The target is S-adenosylmethionine decarboxylase from Candidatus Saccharibacteria: MQMEQVQALIFTIRQADTTRLDDLAYAEKTVHTLAELAGLHALESVSHQFSPQGVSVSLLLAESHATIHTWPESRGAYLSIATCRPLSEDTIETLRQAIADAFYTNTITIESAIL

The starting antibody Fv, with its heavy chain (HC) and light chain (LC) each numbered sequentially: VH: QVQLQQSGPGLVKPSGTLSLTCAVSGASIEGHSFLSWVRQSPGRGLEWIGGIYSSGITNYSPSLKSRVTMSVDQPKNQFSLHLTSVTAADTAVYYCARRERLRIYWGQGTLVTVSS VL: DIQLTQSPSSLSVSVGDRVTITCRASQAIDNKLAWYQQKPGKAPKLLLYAADNLESGVPSRFSGSGSGTDFTLTISSLQPEDFATYYCQHGTGRAFFGGGTKVEIK

The two are predicted to dock like this:
């Protein structure tokens, strides 16, 4: 078995809705939705609700992972997705739009690297 | 090949609830689709109402979000719009739409009149 | 939120004319702009996406240009079936629409 080429994507989310950023169940649903939109198969998740606010969700995928960490106090979040097959530009745009929908923001920057 | 067929009453009384359903054929509503509603009136042009993913993630227009609920019926391959407390200002042609990647599929449009 | 301002609001033109419609976004949107054509009683029809990409089945007399905030739809030689209202649109999920440009026979 040979390792696939790995793509790392980082979405920096700003000016997002604070209520949604602090909702653990909603953040879990969002990460699962993004995995499905990317054609990735989810296995397990772990999550944590921080005090006084903020959530983290880590989703284990068949060959990779997806995570979100939120800072409602800054109206921001950091979402990362790793894949063992590079996603098309169209799929990445679909993910960006779904994040924008989920958190009521268009202020999203994307960094990508192929390893 | 993907077709959207709208149904629902075209006349709603003031303060009532506007309810429309969009049936999708030729594709599953699961997966990559954002299921949305847009309305159009002579004085306002095209106005996006909101959308929903089959997972239940929603994005509602800020001006309407207090009155809007959307839902997905996956077994029937349908999605629905409910708009409460309607007034004459809600009279419009309502379109459902399904967005998949860069393609948009529109329903036929339903004129809904709010009449006292 | 993003506002899209179309110009002009209407045009009176003749068959064969070159038609130019502009759309200005209130903030930079890269090339993330689509153009739609709508005829009375019909749903909008996609013409162009990502500013300058022609949708399948749309005649080559339609073209688009622009990026950032200023975008243009051009019809090189207007045909009788092109009398319609044209809208610019930004967003793939959440949608923002321009006010429309009605192209009508003089």
């Amino acid at each position: 078995m040979q390792m696939e080429q790995v793509q790392a994507l980082i979405f920096t989310i700003r000016q997002a809705d604070t209520t949604r950023l602090d909702d653990l169940a909603y953040a879990e649903k969002t990460v699962h939705t993004l995995a499905e939109l990317a054609g990735l198969h989810a296995l397990e998740s772990v999550s944590h609700q921080f005090s006084p606010q903020g959530v983290s969700v880590s989703l284990l995928l068949a060959e990779s992972h997806a995570t979100i960490h939120t800072w409602p106090e800054s109206r921001g979040a950091y979402l990362s997705i790793a894949t063992c097959r590079p996603l098309s530009e169209d799929t990445i745009e679909t993910l960006r739009q779904a994040i924008a929908d989920a958190f009521y923001t268009n202020t999203i920057t994307i960094e990508s690297a192929i390893l | 090949q993907v077709q959207l067929q709208q149904s629902g009453p075209g006349l709603v009384k003031p303060s009532g609830t506007l309810s429309l359903t969009c049936a999708v054929s030729g594709a599953s509503i699961e997966g990559h689709s954002f299921l949305s509603w847009v309305r159009q009136s002579p004085g306002r042009g095209l106005e996006w109402i909101g959308g929903i993913y089959s997972s239940g993630i929603t994005n509602y227009s800020p001006s309407l979000k207090s009155r809007v609920t959307m839902s997905v019926d996956q077994p029937k391959n349908q999605f629905s719009l409910h708009l409460t407390s309607v007034t004459a200002a809600d009279t419009a042609v309502y379109y459902c739409a399904r967005r998949e990647r860069l393609r948009i599929y529109w329903g036929q449009g339903t004129l809904v009149t709010v009449s006292s | 939120d993003i506002q899209l301002t179309q110009s002009p609001s209407s045009l009176s033109v003749s068959v064969g004319d070159r038609v130019t419609i502009t759309c200005r976004a209130s903030q930079a949107i890269d090339n993330k702009l689509a153009w739609y054509q709508q005829k009375p009683g019909k749903a909008p029809k996609l013409l162009l996406y990502a500013a300058d990409n022609l949708e399948s089945g749309v005649p080559s007399r339609f073209s688009g240009s622009g990026s950032g905030t200023d975008f243009t739809l051009t019809i090189s030689s207007l045909q009788p079936e092109d009398f319609a209202t044209y809208y610019c649109q930004h967003g793939t999920g959440r949608a923002f629409f321009g006010g429309g440009t009605k192209v009508e026979i003089k």

Every structure and outcome here comes from computation rather than measurement.

## HC G31L, HC L102Y and LC K32R

Could these replacements boost the binder's affinity? Yes, they are predicted to strengthen binding.

HC Gly31 only grazes target Glu36 and Leu37, whereas leucine rests against both and against target Thr33, plausibly covering more of that helix. LC Arg32 turns lysine's faint contact with target Glu93 into a salt bridge, although it also lies against the like-charged target Arg96. HC Tyr102 just reaches target Asp90 and Glu93. No replacement can take the credit alone, and all three carry forward into the parent, the design on which new variants are built.

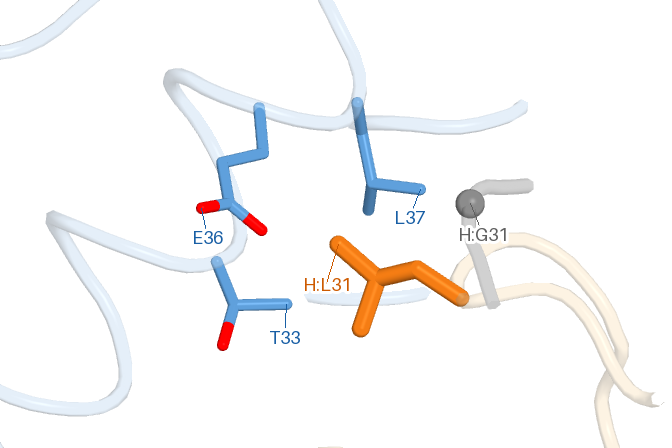
HC G31L, with the old residue gray, the new one orange, and target Thr33, Glu36 and Leu37 blue. In every panel, a dashed line is a polar contact in that particular model; some don't hold up in repeat predictions, and the text doesn't count them.

## HC H32S and LC T92S

Is this variant a gain, a loss or neutral for binding? It is a predicted gain.

HC Ser32 stays at the margin near target Leu37, much like the histidine. LC Ser92 keeps threonine's hydrogen bond to target Arg96 but gives up its packing there. Elsewhere, HC Ile57 settles against target Lys29, and LC His90 against target Asn106. The smaller side chains may let their neighbours fit more closely. This variant becomes the parent.

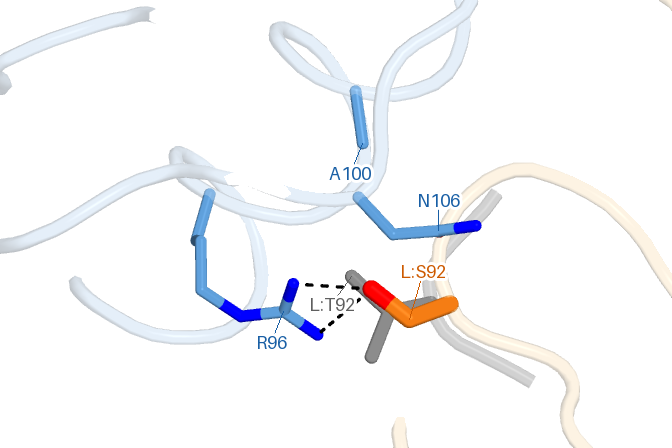
LC T92S beside target Arg96, Ala100 and Asn106.

## HC S54A and HC T58A

Does this variant lose affinity for the target? Yes, its predicted affinity falls.

HC position 54 makes no lasting contact as either residue. HC Ala58 keeps a backbone hydrogen bond to target Arg20, but loses threonine's side-chain bond to it and a backbone bond to target Tyr26. Farther away, the salt bridge between HC Arg99 and target Asp101 disappears. The effects of the two alanines cannot be separated here, and the parent stays.

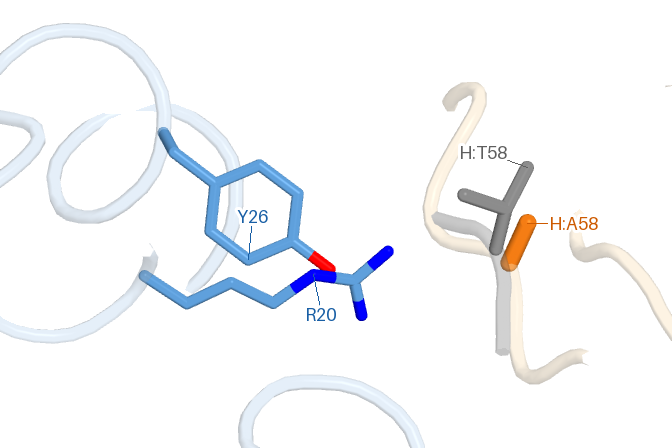
HC T58A beside target Arg20 and Tyr26.

## HC F34Y and HC Y53W

How does this pair rate as a change to binding? It is harmful, according to the prediction.

HC Trp53 preserves tyrosine's contacts with target Ala98 and Asp101 and extends to target Thr94 and Gln97. However, HC Tyr34 only brushes target Asp101, where phenylalanine sits snugly, and HC Leu31 loses its packing against target Thr33. The larger side chains may disturb the surrounding fit, and neither is kept.

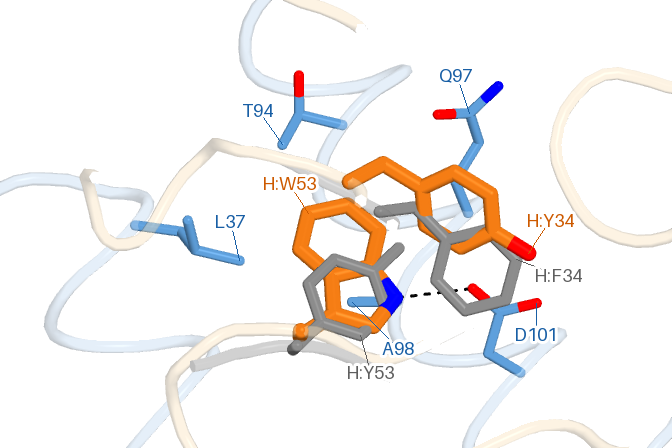
HC Y53W and HC F34Y with target Leu37, Thr94, Gln97, Ala98 and Asp101.

## HC T58A and HC I104S

Could these two replacements strengthen binding? Yes, binding is expected to improve.

HC Ala58 again retains only its backbone hydrogen bond to target Arg20, and HC position 104 has no stable target contact before or after. The backbone of LC Gly93 gains a hydrogen bond to target Asp101. Since HC T58A appears in both a loss and a gain, its partner probably matters. HC Ser104 may act indirectly through loop shape, but the contacts do not settle this. Both replacements join the parent.

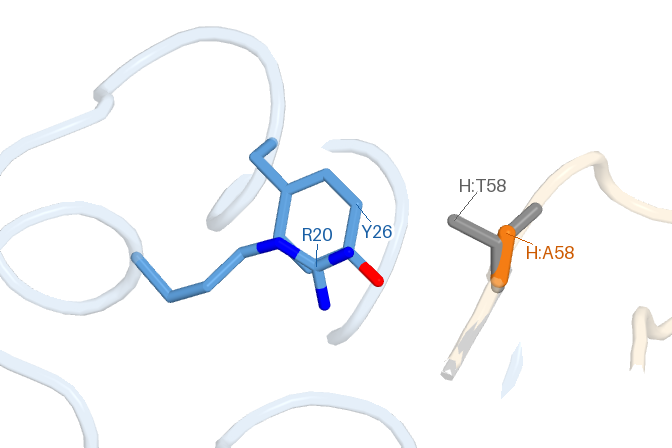
HC T58A with target Arg20 and Tyr26.

## HC L31P and LC R32E

Does this pair count as a gain, a loss or no change in binding? It is a computed loss.

LC Glu32 reverses arginine's arrangement, forming a salt bridge with target Arg96 while facing the like charge of target Glu93. LC Ser92 also loses its hydrogen bond to target Arg96. Of leucine's packing partners, HC Pro31 keeps only target Glu36. Either the reversed charge or the reduced packing could be responsible, and the parent is retained.

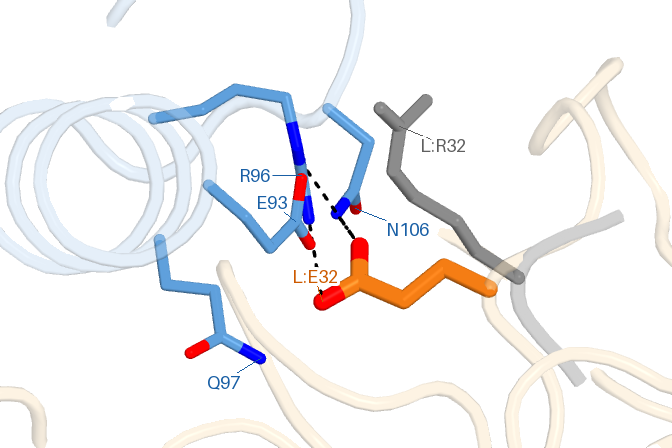
LC R32E among target Glu93, Arg96, Gln97 and Asn106.

## HC L31F, LC S92D and LC R94E

Do these replacements cost the binder affinity? Yes, the predicted loss is large.

In the parent, HC Leu31 lies along target Thr33, Glu36 and Leu37, LC Ser92 hydrogen-bonds to target Arg96 and Asn106, and LC Arg94 leans on target Tyr104. The variant cannot be placed reliably on the target, so its contacts are unknown. Two new negative charges in one loop might be disruptive, as might the bulkier phenylalanine. None carries forward.

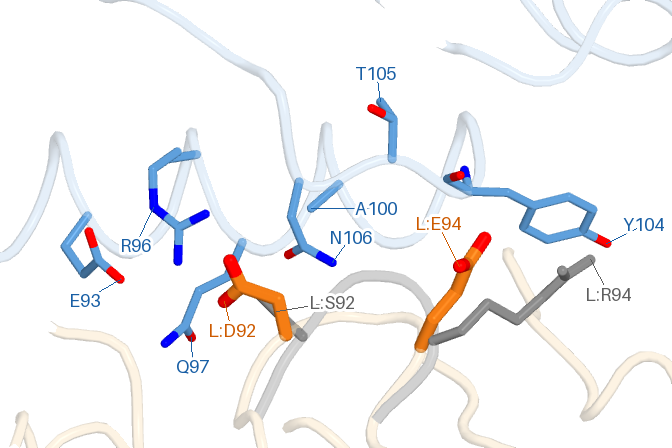
LC S92D and LC R94E, overlaid on the parent's pose, near target Arg96, Gln97, Tyr104 and Asn106.

## HC Y53W and HC R101N

How should this variant's effect on binding be rated? It is most likely harmful, going by the model.

HC Arg101 lies against target Asp90 and Glu93 and hydrogen-bonds to target Thr94 and, through its backbone, target Gln97. The shorter, neutral asparagine keeps only the contact with target Asp90. HC Trp53 again broadens its own footprint, while HC Leu31 loses target Thr33 and HC Arg99 loses its salt bridge. Either replacement could contribute, and the parent stands.

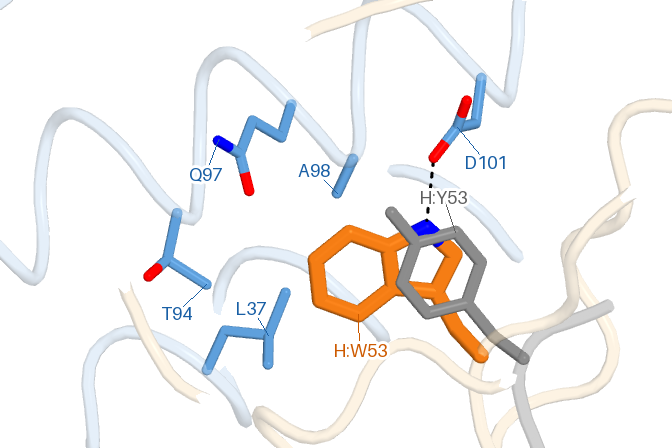
HC Y53W with target Leu37, Thr94, Gln97, Ala98 and Asp101.

## LC S92Y and LC R94G

Could this pair tighten the binder's hold? No, predicted binding is much weaker.

LC Tyr92 rests on target Asn106 but makes none of serine's hydrogen bonds. LC Gly94 has no side chain to lay against target Tyr104, and glycine may also loosen the loop. The changes reach the other chain, where HC Arg101 loses its bonds to target Thr94 and Gln97. The variant is set aside.

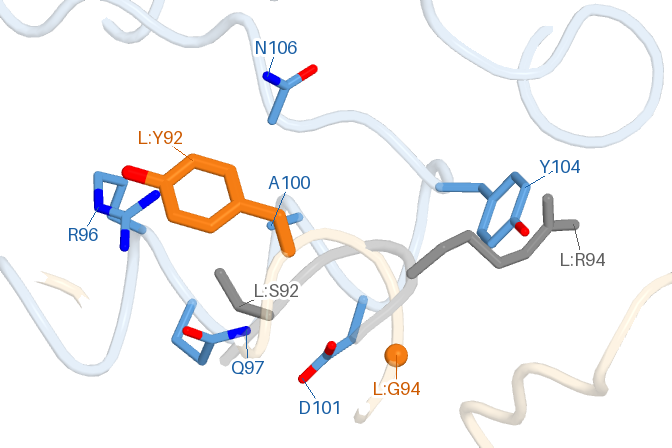
LC S92Y and LC R94G near target Arg96, Gln97, Asp101, Tyr104 and Asn106.

## HC L31R and HC S32E

Is the effect of these replacements on binding a gain, a loss or neutral? It is a large predicted loss.

Neither new residue holds a contact with the target, so leucine's packing against target Thr33, Glu36 and Leu37 is gone. HC Ile57 also loses target Thr33, and HC Asn59 its hydrogen bond to target Asp101. Charged side chains are costly to remove from water, which may make them poor partners for this partly nonpolar patch. The parent is unchanged.

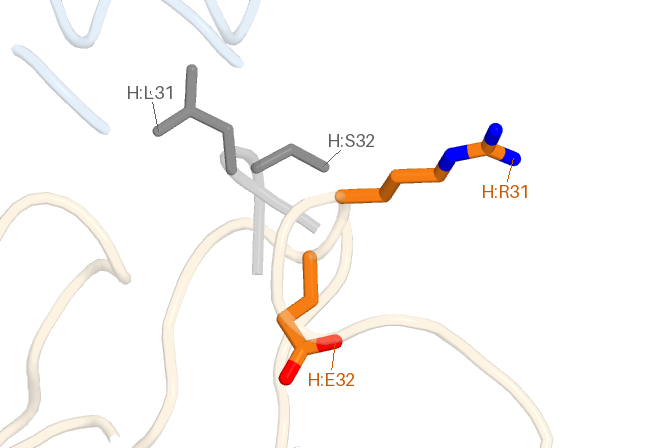
HC L31R and HC S32E, with the parent overlaid on the new pose and no target residue near enough to draw.

## HC R99Y and LC G93I

Does this variant give up affinity? No, predicted affinity stays about level.

HC Tyr99 loses arginine's hydrogen bond to target Gln97 and its salt bridge to target Asp101. Meanwhile, LC Ile93 exchanges glycine's backbone bond to target Asp101 for packing against target Ala100, Tyr104, Thr105 and Asn106. The new packing may offset the lost polar contacts. With no clear advantage, neither replacement is adopted.

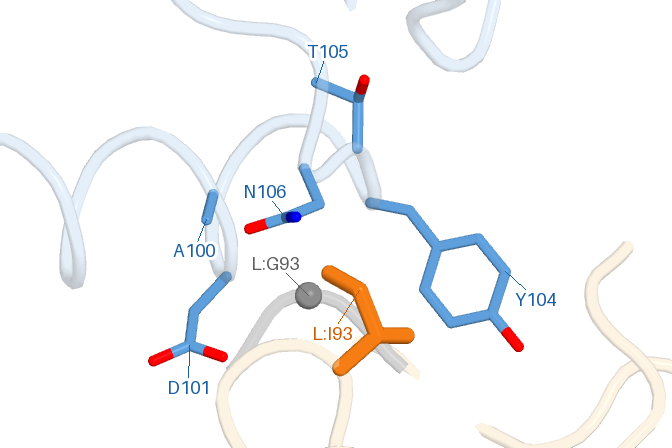
LC G93I among target Ala100, Asp101, Tyr104, Thr105 and Asn106.

## HC Y60L, HC R101Y and LC R94I

How do these replacements rate for binding? Together they are predicted to be harmful.

HC Tyr101 keeps much of arginine's footprint, trading a hydrogen bond to target Thr94 for one to target Asp90. LC Ile94 still lies against target Tyr104, and HC position 60 still only skims it. The contacts explain little, although removing a positive charge beside target Asp90 and Glu93 could matter. The parent remains.

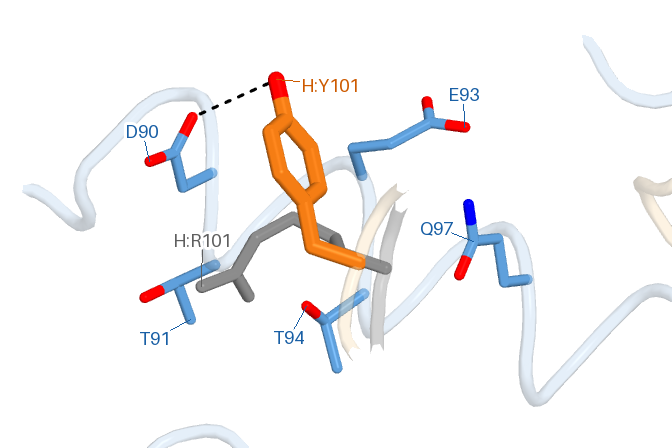
HC R101Y with target Asp90, Thr91, Glu93, Thr94 and Gln97.

## HC I57W and LC S92W

Could these two tryptophans raise affinity? No, modelled affinity drops sharply.

HC Trp57 keeps isoleucine's contacts and adds target Lys29, Asp101 and a hydrogen bond to target Thr30. Yet LC Trp92 loses serine's hydrogen bonds, retaining only packing against target Gln97, and HC Leu31 loses its whole patch. The bulky rings seem to shift the binder, gaining local contact at the expense of the wider fit. Neither is kept.

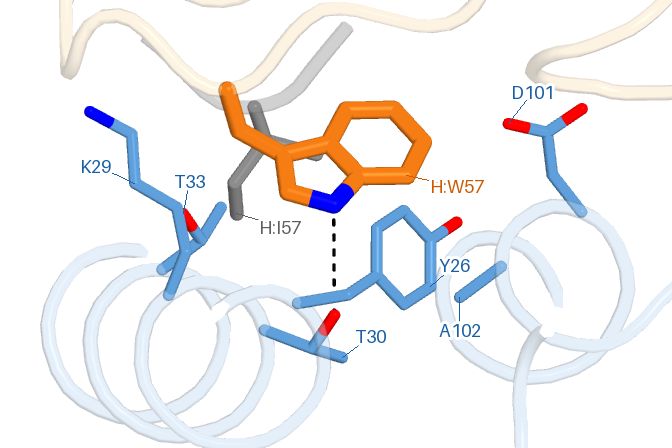
HC I57W, with the parent overlaid on the new pose, among target Tyr26, Lys29, Thr30, Thr33, Asp101 and Ala102.

## HC Y53W, HC R101H and LC G93T

Would you call this variant a gain, a loss or neutral for binding? The prediction is a substantial loss.

HC Trp53 and LC Thr93 both touch more of the target than their predecessors, and both hydrogen-bond to target Asp101. However, HC His101 retains only target Asp90 from arginine's partners, while HC Leu31 loses its packing and HC Ser55 its hydrogen bond at target Thr33. The added contacts apparently fail to compensate, and the parent stays.

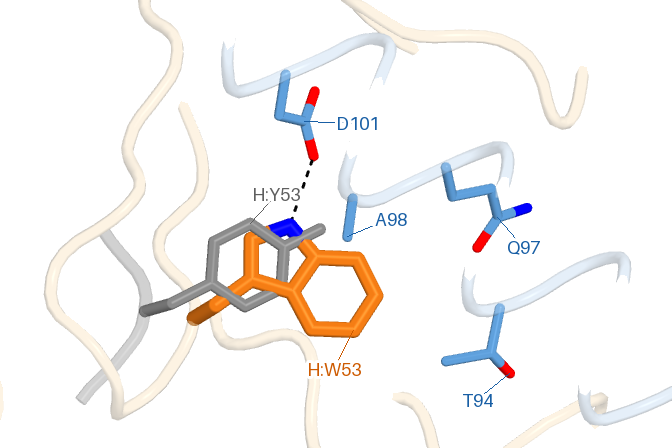
HC Y53W beside target Thr94, Gln97, Ala98 and Asp101.

## HC F34Y and LC R94I

Is affinity lost with this pair? Yes, computed affinity falls a long way.

HC Tyr34 still sits against target Asp101 and LC Ile94 against target Tyr104, so their own contacts do not explain the drop. Elsewhere, HC Ser55 and HC Arg99 lose hydrogen bonds to target Thr33 and Gln97 respectively, and the bond from HC Asn59 moves to the backbone of target Asp101. This suggests a disturbed polar network. Both replacements are left behind.

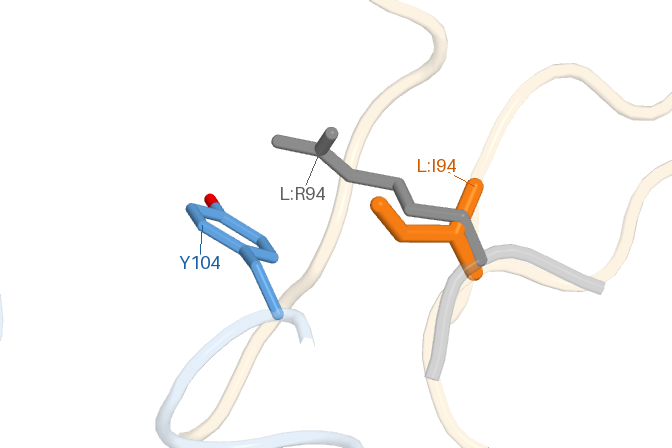
LC R94I beside target Tyr104.

## HC F34L and HC S55G

How would you rate this pair's effect on binding? It is expected to be very harmful.

HC Leu34 scarcely reaches target Asp101, which the phenylalanine ring presses against. HC Gly55 lacks serine's hydroxyl and loses the hydrogen bond and close packing at target Thr33. HC Leu31 also slips from target Thr33 and Leu37. The smaller residues probably leave the interface less well filled, and the parent is retained.

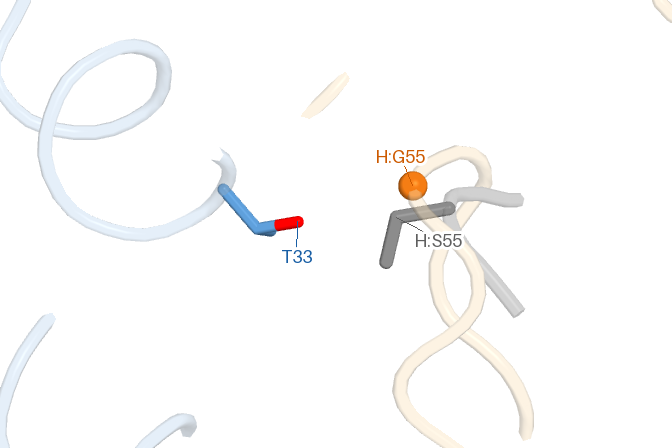
HC S55G beside target Thr33.

## What the predictions favor

The best design combines HC G31L, H32S, T58A, L102Y and I104S with LC K32R and T92S. It is predicted to bind far better than the starting design, with a confidently modelled interface.

Its sequence is: VH: QVQLQQSGPGLVKPSGTLSLTCAVSGASIELSSFLSWVRQSPGRGLEWIGGIYSSGIANYSPSLKSRVTMSVDQPKNQFSLHLTSVTAADTAVYYCARRERYRSYWGQGTLVTVSS VL: DIQLTQSPSSLSVSVGDRVTITCRASQAIDNRLAWYQQKPGKAPKLLLYAADNLESGVPSRFSGSGSGTDFTLTISSLQPEDFATYYCQHGSGRAFFGGGTKVEIK

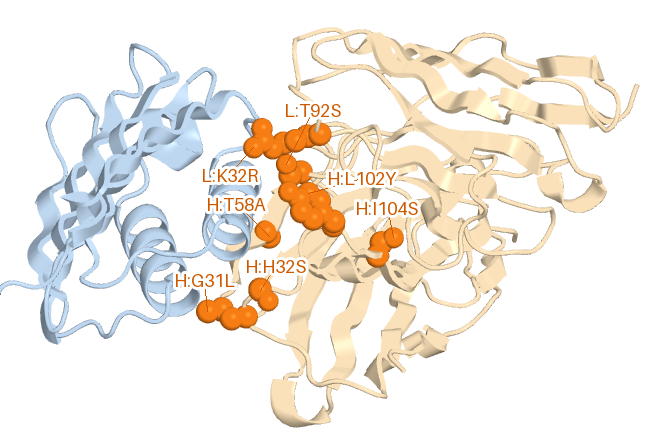
The whole final complex, with the target pale blue, the binder pale orange and the side chains that differ from the start as orange spheres.

Because every variant combines replacements, the preferences at single positions are inferences. Along the target helix from Tyr26 to Leu37, the predictions favor medium-sized nonpolar side chains, HC Leu31 and HC Ile57, with the small hydroxyl of HC Ser55 bonding to target Thr33. HC position 58 can hold target Arg20 through its backbone alone.

Around target Asp101, they favor the rings of HC Phe34 and HC Tyr53 together with polar partners, HC Asn59 and HC Arg99. That arginine can give way to tyrosine at little predicted cost when isoleucine also occupies LC position 93. Near the acidic target Asp90 and Glu93, long positive side chains are preferred, as in HC Arg101 and LC Arg32. LC position 92 suits a small hydrogen-bonding serine facing target Arg96 and Asn106, while LC Arg94 lies against target Tyr104.

The predictions disfavor combinations that put tryptophan at HC position 53 or 57, large rings at LC position 92, proline or charge at HC position 31, or acids at LC positions 92 and 94. Every variant that replaces HC Phe34, HC Ser55, HC Arg101 or LC Arg94 also fares worse. Overall, they favor side chains that let all these patches engage at once over larger ones that add contact in one place and lose it in another.